Nanobody design against a Bacteroidota 3-hydroxydecanoyl-[acyl carrier protein] dehydratase

The target is 3-hydroxydecanoyl-[acyl carrier protein] dehydratase from Bacteroidota, an enzyme of bacterial fatty acid synthesis.

Target sequence: MHTNKESIENLLPHRSPFLFVDEILSVTEDEIIGYKTFGEECSWLSGIFPEHNIIPGTILIESLAQCGGAGMRLLKDTNGLFGLASIESATFLKAATFHTPIKYVIKNIRLSDKLVKQSGIAFINDEALLEATWVCVRIS

Starting nanobody (VHH): EVQLVESGGGLVQPGRSLTLSCAASGFTVSTNLLGWYRQAPGKQRELVAAIGLGIIIYADSVKGRFTISRDNAKNSIYLQMNSLRPEDTALYYCAAYLKGEQNKYWGQGTQVTVSS

Backbone model:
Amino acid sequence: MHTNKESIENLLPHRSPFLFVDEILSVTEDEIIGYKTFGEECSWLSGIFPEHNIIPGTILIESLAQCGGAGMRLLKDTNGLFGLASIESATFLKAATFHTPIKYVIKNIRLSDKLVKQSGIAFINDEALLEATWVCVRIS
Amino acid sequence: EVQLVESGGGLVQPGRSLTLSCAASGFTVSTNLLGWYRQAPGKQRELVAAIGLGIIIYADSVKGRFTISRDNAKNSIYLQMNSLRPEDTALYYCAAYLKGEQNKYWGQGTQVTVSS
């Protein structure tokens, strides 16, 4: 219920309906932890499988990368706008559904003023549902 | 004009406490995200604590010893630093993250020195 998208909007340029991070819980040099629950504000995503209550896998990767970016913005004195440049790997282990909290645990692999490489795991009920490694680059 | 002014630094003995203050002008503290960072000589600036609407984050090295807080009426944030250690010696900066802006705003810093 109590997500603080307003604080996330201080960290990221993304806005509704394309802001997919509710909460950042922890940020260290090596690890970022956050949460997203896809609710009614994301109901348009149900169009991928209208009767099945499933979040698109590519949206989950975007959500994970947004979480990593928000944590990175807190962690480093980097400036500029970053965009997703590559997804080096992604493995989808189980489907994610609406209205269920998803926990993100993200590791920082490489951080510079022009390039950020991270990996992360998304969890529902402590079971992994997605593992991914991606690269964002400064575009402005 | 956005400004952040830190105060409250000083020289203290290990185990003692200090309170840092950051007075903000040009924006409202209550609706934005602010944080405390520190930089020891020869090291990179690191996050100490951050506070926003429904979010409070601490670096692992300060959890349980430092507390960040906000006073909306004074448009200020604070850092209560208890059980200070020599490794807490650093220049402490206040920073603000304003919506729609890609760069952080920084104060000038206030020095904290923990030494016997």

The site on the target spans an N-terminal helix and its flanking loops (T3 to R15), a strand (I24 to T28), and a helix end with the loop that follows it (R73 to L81). Numbering is sequential along each chain and follows no antibody scheme.

All structures and effects on binding here are a prediction model's estimates, presumably sensible but never measured. Each variant is built on and compared with the template, meaning the best design so far, which is initially the starting nanobody.

Variant 1. I57L, in CDR2, is predicted to be harmful. The isoleucine lies against target I24 and V27, whereas leucine keeps I24 and exchanges V27 for L25. The two side chains are equal in size and both hydrophobic, so the branching of isoleucine probably fits this strand better. The template keeps I57.

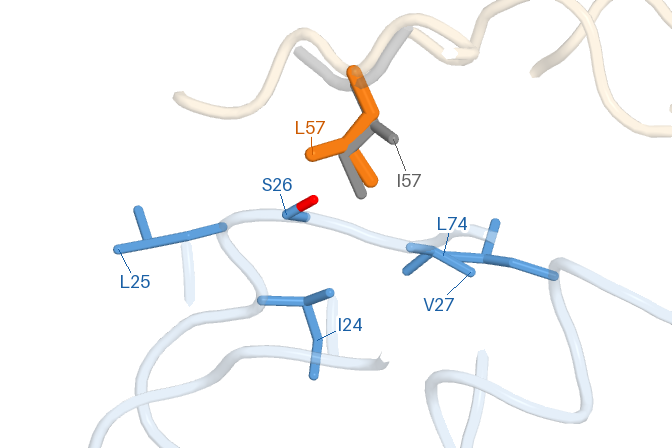
I57L beside target I24, L25, S26 and V27, with the old side chain in gray, the new one in orange and target residues in blue. Only one of the repeated predictions is pictured each time, with dashes for its possible hydrogen bonds; the discussion ignores those that don't recur across predictions.

Variant 2. The CDR3 replacement N103D is predicted to be harmful. Aspartate still rests on target N79 and adds a hydrogen bond to the G80 backbone, while the backbone of binder K104 gains one to N79. However, binder E101 loses its backbone hydrogen bond to target R73, which may outweigh these gains. The template is unchanged.

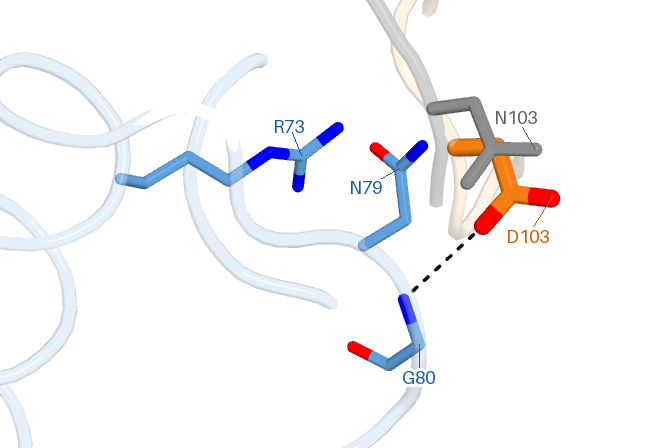
N103D with target R73, N79 and G80.

Variant 3. L53K/Q102L, spanning CDR2 and CDR3, is predicted to be harmful and is dropped. In the template, L53 touches target E6 and its backbone bonds to S7, while Q102 touches target G80 and its backbone bonds to R73. The variant cannot be placed reliably on the target, so its contacts are unknown and neither replacement can be blamed alone.

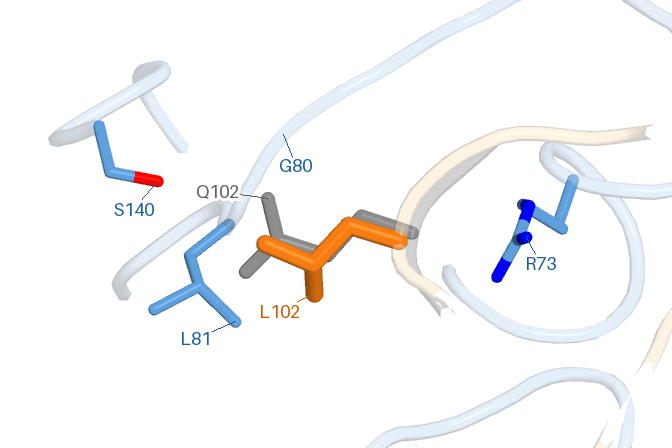
Q102L with target R73, G80, L81 and S140.

Variant 4. K99F/N103Y puts two aromatic rings into CDR3 and is predicted to be very harmful. Binder K99 lies along target E9 and N10, forming a salt bridge with E9, and binder N103 meets target N79. Phenylalanine cannot pair with a charge, and both rings may suit these polar surroundings poorly, but there is no trustworthy pose to confirm this. Neither is kept.

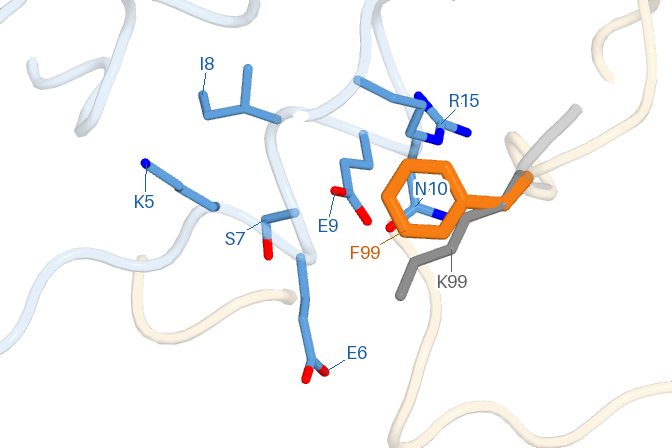
K99F laid onto the template's pose, near target E6, E9, N10 and R15.

Variant 5. Combined as Q102L/N103D, two adjacent CDR3 replacements are predicted to be strongly harmful. The original residues contact target R73, N79 and G80, and the variant has no dependable binding mode. The loss exceeds that from N103D alone, suggesting that leucine adds to the damage in this setting. The template stands.

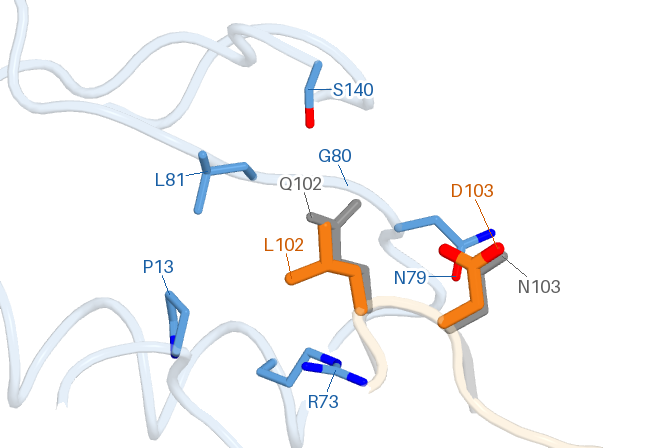
Q102L/N103D with target R73, N79, G80 and L81.

Variant 6. K104L, in CDR3, is predicted to be very harmful. The lysine donates hydrogen bonds to the backbone of target R73 and K76, despite sitting near the positive charge of R73. Leucine removes that repulsion, but its side chain cannot make the bonds, and the pose becomes uncertain. An amine probably suits the exposed carbonyls at this helix end, and K104 stays.

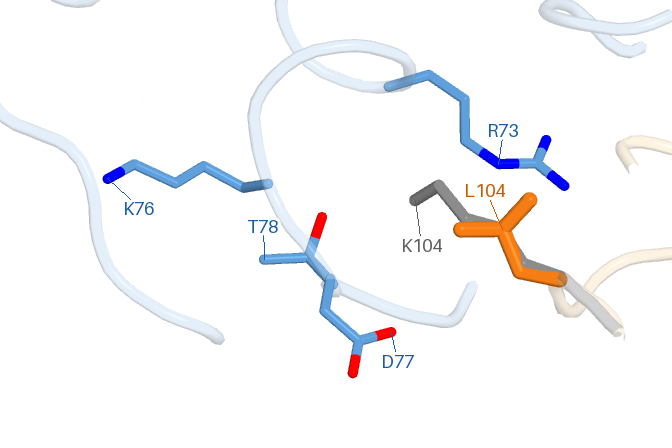
K104L laid onto the template's pose, with target R73, K76, D77 and T78.

Variant 7. The CDR3 pair N103L/K104H is predicted to be severely harmful and is discarded. It replaces the amide next to target N79 and the lysine that reaches the target backbone at R73 and K76, and no convincing pose emerges. Histidine is shorter than lysine and mostly uncharged, so it may be a poor substitute, although the leucine could also contribute.

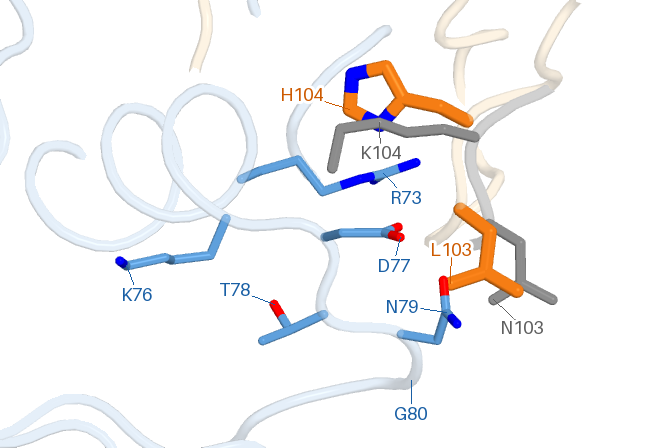
N103L/K104H laid onto the template's pose, with target R73, K76 and N79.

Variant 8. Y97F/N103R, also in CDR3, is predicted to be very helpful. Phenylalanine retains the tyrosine's backbone hydrogen bond to target N10 and its packing against N10, L11, R73 and L74. Arginine only grazes target R73 and N79, where asparagine rested on N79. The contacts do not explain the gain, though shedding a hydroxyl beside two leucines may be favorable. This variant alone cannot divide the credit, and both replacements enter the template.

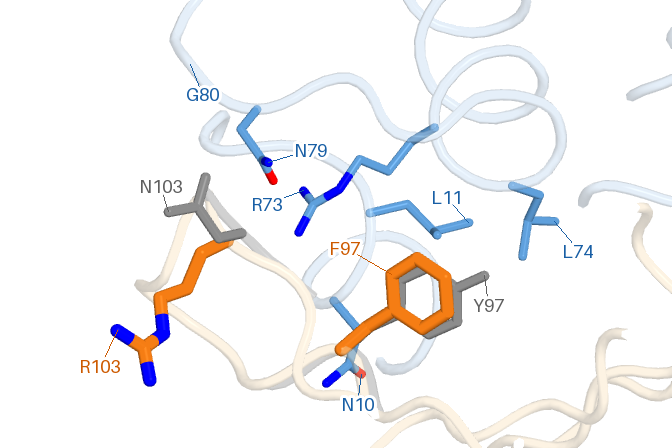
Y97F/N103R with target N10, L11, R73, L74 and N79.

Variant 9. F97Q/G100L, in CDR3, is predicted to be very harmful. Glutamine keeps the contacts with target N10 and R73 but loses L11 and L74. Binder position 100 hardly reaches target R15 as either glycine or leucine. Binder E101 also loses its backbone bond to target R73, and binder K104 no longer sits near that charge. Lost hydrophobic packing is a likely cause, though G100L is not tested separately. The template is retained.

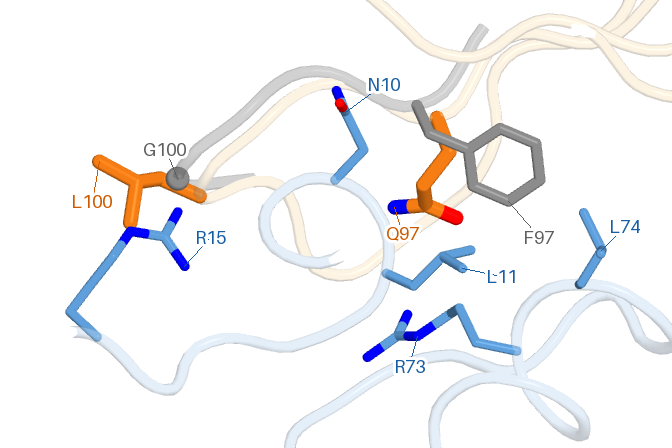
F97Q/G100L with target N10, L11, R15, R73 and L74.

Variant 10. On its own, Q102L is predicted to be harmless, leaving the design about level. The hydrogen bond to target R73 comes from the binder backbone and survives, and leucine touches target L81 as well as G80. The losses in variants 3 and 5 therefore probably depend on the accompanying replacements or the earlier template. With no clear gain, Q102 stays.

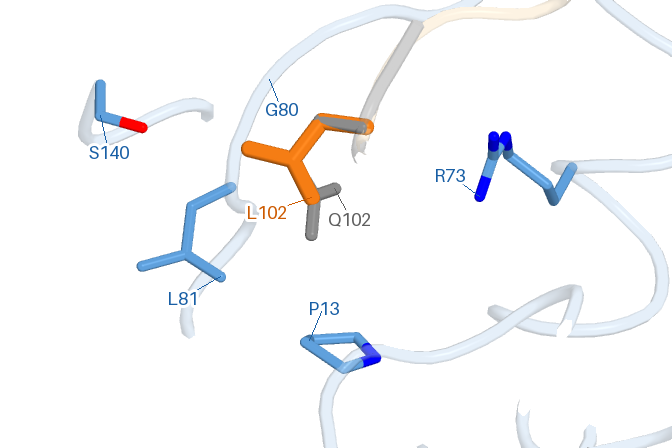
Q102L with target P13, R73, G80 and L81.

Variant 11. In CDR1, N32I is predicted to be strongly harmful. The asparagine forms a hydrogen bond with target N10, whereas isoleucine has no polar side-chain group and makes only glancing contact. That bond appears to matter a great deal, and the template keeps N32.

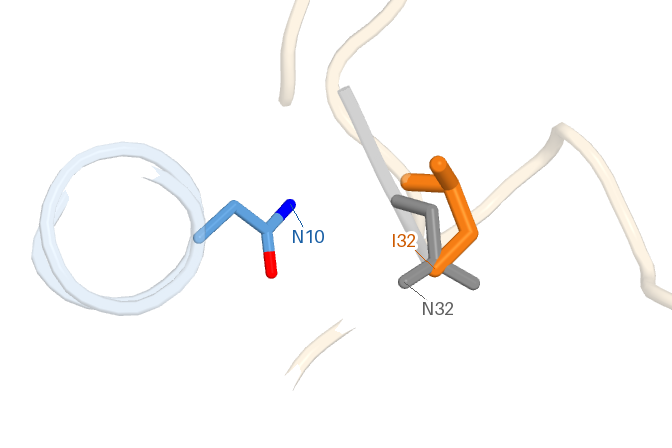
N32I with target N10.

Variant 12. The CDR3 charge reversal R103D is predicted to be harmless, with no real gain, so R103 stays. Aspartate settles against target N79, while arginine only brushes R73 and N79. This variant differs from variant 2 solely in having F97 for Y97, yet it fares much better. That points to Y97F as the main source of the improvement in variant 8.

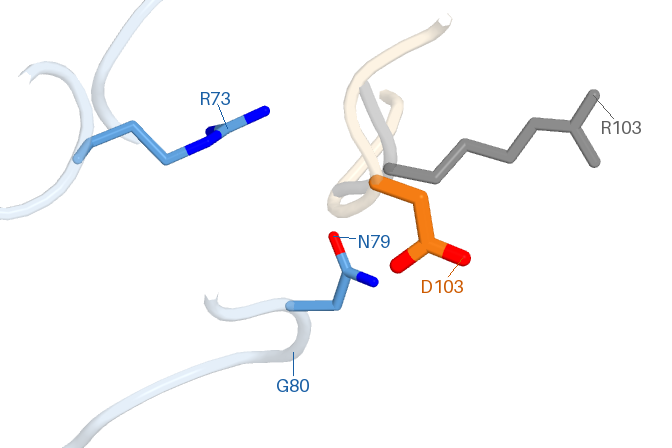
R103D with target R73, N79 and G80.

Variant 13. K99F/E101Y, which exchanges two CDR3 charges for rings, is predicted to be very harmful and is set aside. In this template K99 lies against target E9 and N10 without the earlier salt bridge, and the E101 backbone bonds to target R73. The variant's placement is unreliable. Both variants containing K99F do badly, which hints that a ring is unwelcome there, but neither isolates it.

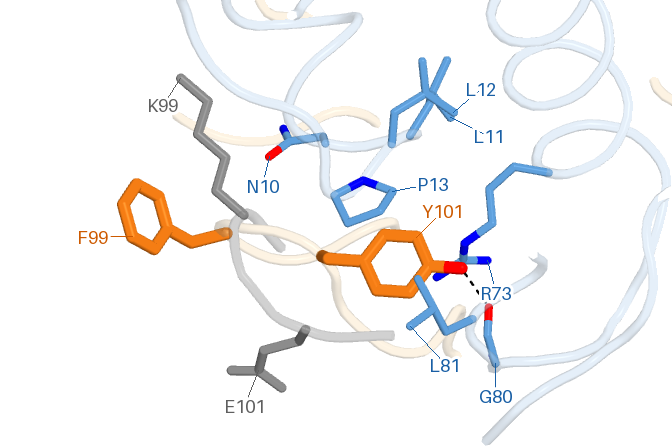
K99F/E101Y with target N10, L11, P13, R73 and G80.

Variant 14. The CDR2 replacement I55L is predicted to be helpful. Binder I55, which meets target I24 in the starting design, lies against S7 in the current template. Leucine keeps S7 and also reaches target N4, and binder I57 picks up target S26. Moving the branch point outward plausibly lets CDR2 sit more snugly between helix and strand. L55 joins the template.

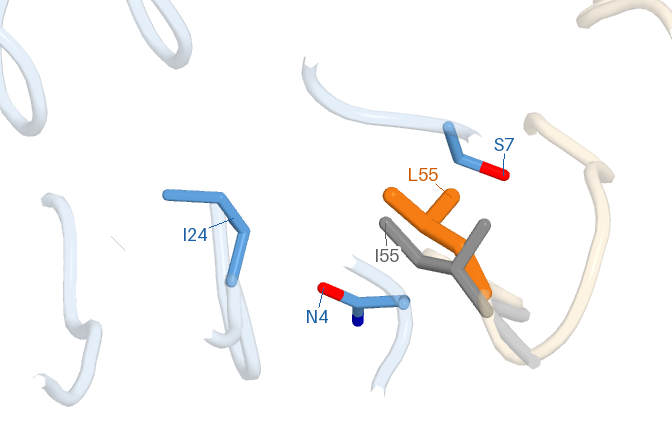
I55L with target N4, S7 and I24.

Variant 15. G52T, in CDR2, is predicted to be very harmful. Glycine scarcely meets target S7, whereas threonine presses against it and forms a hydrogen bond. Binder L33 and K99 gain contacts with target L74 and E6, respectively. In exchange, L33 loses target S7, and binder L53 loses both its packing on E6 and its backbone bond to S7. The added side chain seems to displace more valuable interactions, so glycine remains.

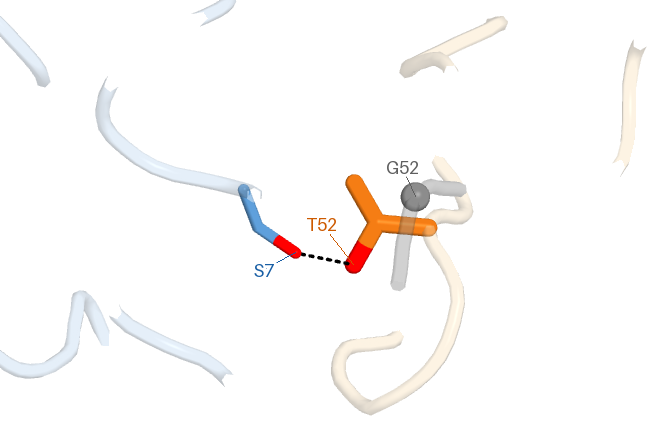
G52T with target S7.

Variant 16. Further along CDR2, G54H is predicted to be severely harmful. Histidine leans on target N4, which glycine hardly reaches, but binder I57 loses target S26. These small shifts do not readily explain so large a loss, and the turn may need a backbone shape that glycine adopts most easily. The template keeps G54.

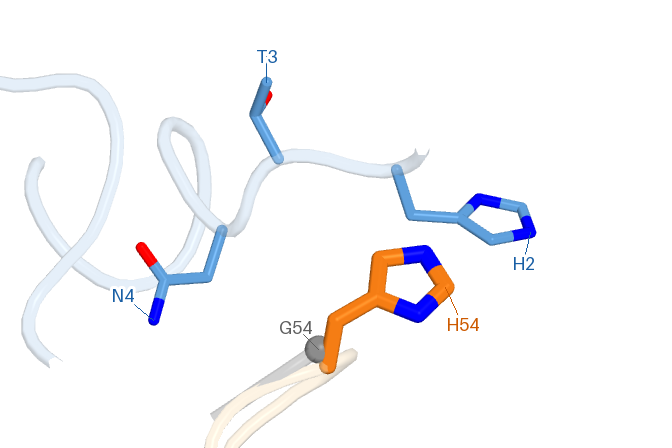
G54H with target H2, T3 and N4.

Variant 17. R103P, in CDR3, is predicted to be very harmful and is not adopted. Arginine has only marginal contact with target R73 and N79, yet with proline the complex has no well-defined pose. Because aspartate is tolerated here in variant 12, the likely problem is the backbone: proline restricts it just where the neighboring binder residues form hydrogen bonds to the target.

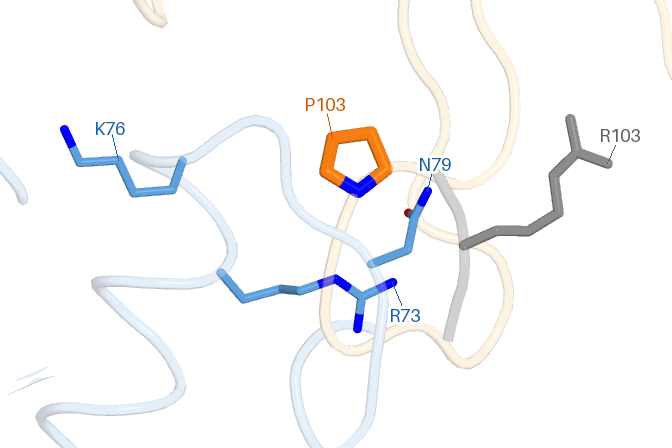
R103P laid onto the template's pose, with target R73, K76 and N79.

Variant 18. N32T/K104Y, across CDR1 and CDR3, is predicted to be strongly harmful. It replaces the asparagine bonded to target N10 and the lysine bonded to target R73, K76 and, through its own backbone, N79. No reliable pose results. Both positions are sensitive to single replacements in earlier variants, so either could be responsible. The template is unchanged.

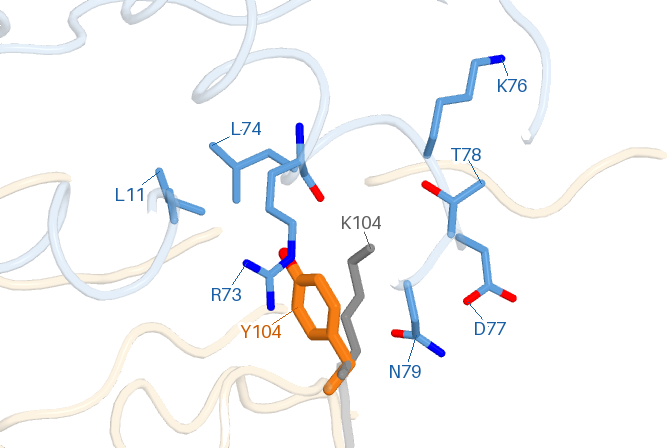
K104Y laid onto the template's pose, with target R73, L74, K76, D77 and N79.

The best design is variant 14, which carries I55L/Y97F/N103R. It is predicted to be far better than the starting nanobody, and its interface is modelled with confidence.

Final sequence: EVQLVESGGGLVQPGRSLTLSCAASGFTVSTNLLGWYRQAPGKQRELVAAIGLGLIIYADSVKGRFTISRDNAKNSIYLQMNSLRPEDTALYYCAAFLKGEQRKYWGQGTQVTVSS

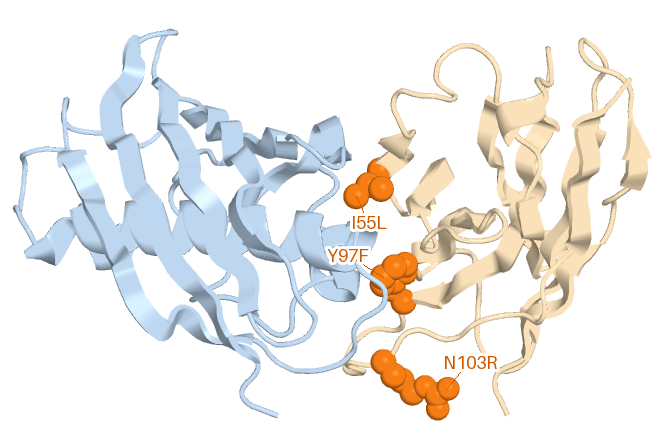
The whole final complex, with the target in pale blue, the binder in pale orange and the side chains of I55L/Y97F/N103R as orange spheres.

Against this target, the predictions favor a hydrophobic center surrounded by specific hydrogen bonds. At binder position 97 they prefer phenylalanine to tyrosine, set against target N10, L11, R73 and L74. Around it they favor asparagine at 32 to bond with target N10, and lysine at 104 to reach the target backbone at R73 and K76. In CDR2 they favor aliphatic side chains of a particular shape, leucine at 55 for target N4 and S7 and isoleucine at 57 for the strand, with glycines at 52 and 54. Binder L53, K99 and E101 are changed only in pairs, and L33, Y37 and W106 not at all, so their modelled contacts are worth preserving although their individual value is unknown.

Binder positions 102 and 103 allow some freedom once F97 is present, but proline at 103 is disfavored. The predictions also argue against hydrophobic replacements at 32 or 104, added bulk at the two CDR2 glycines and, less certainly, a polar residue at 97 or a ring at 99. Extra contacts do not by themselves improve predicted binding, particularly when they cost an existing backbone hydrogen bond to target S7 or R73.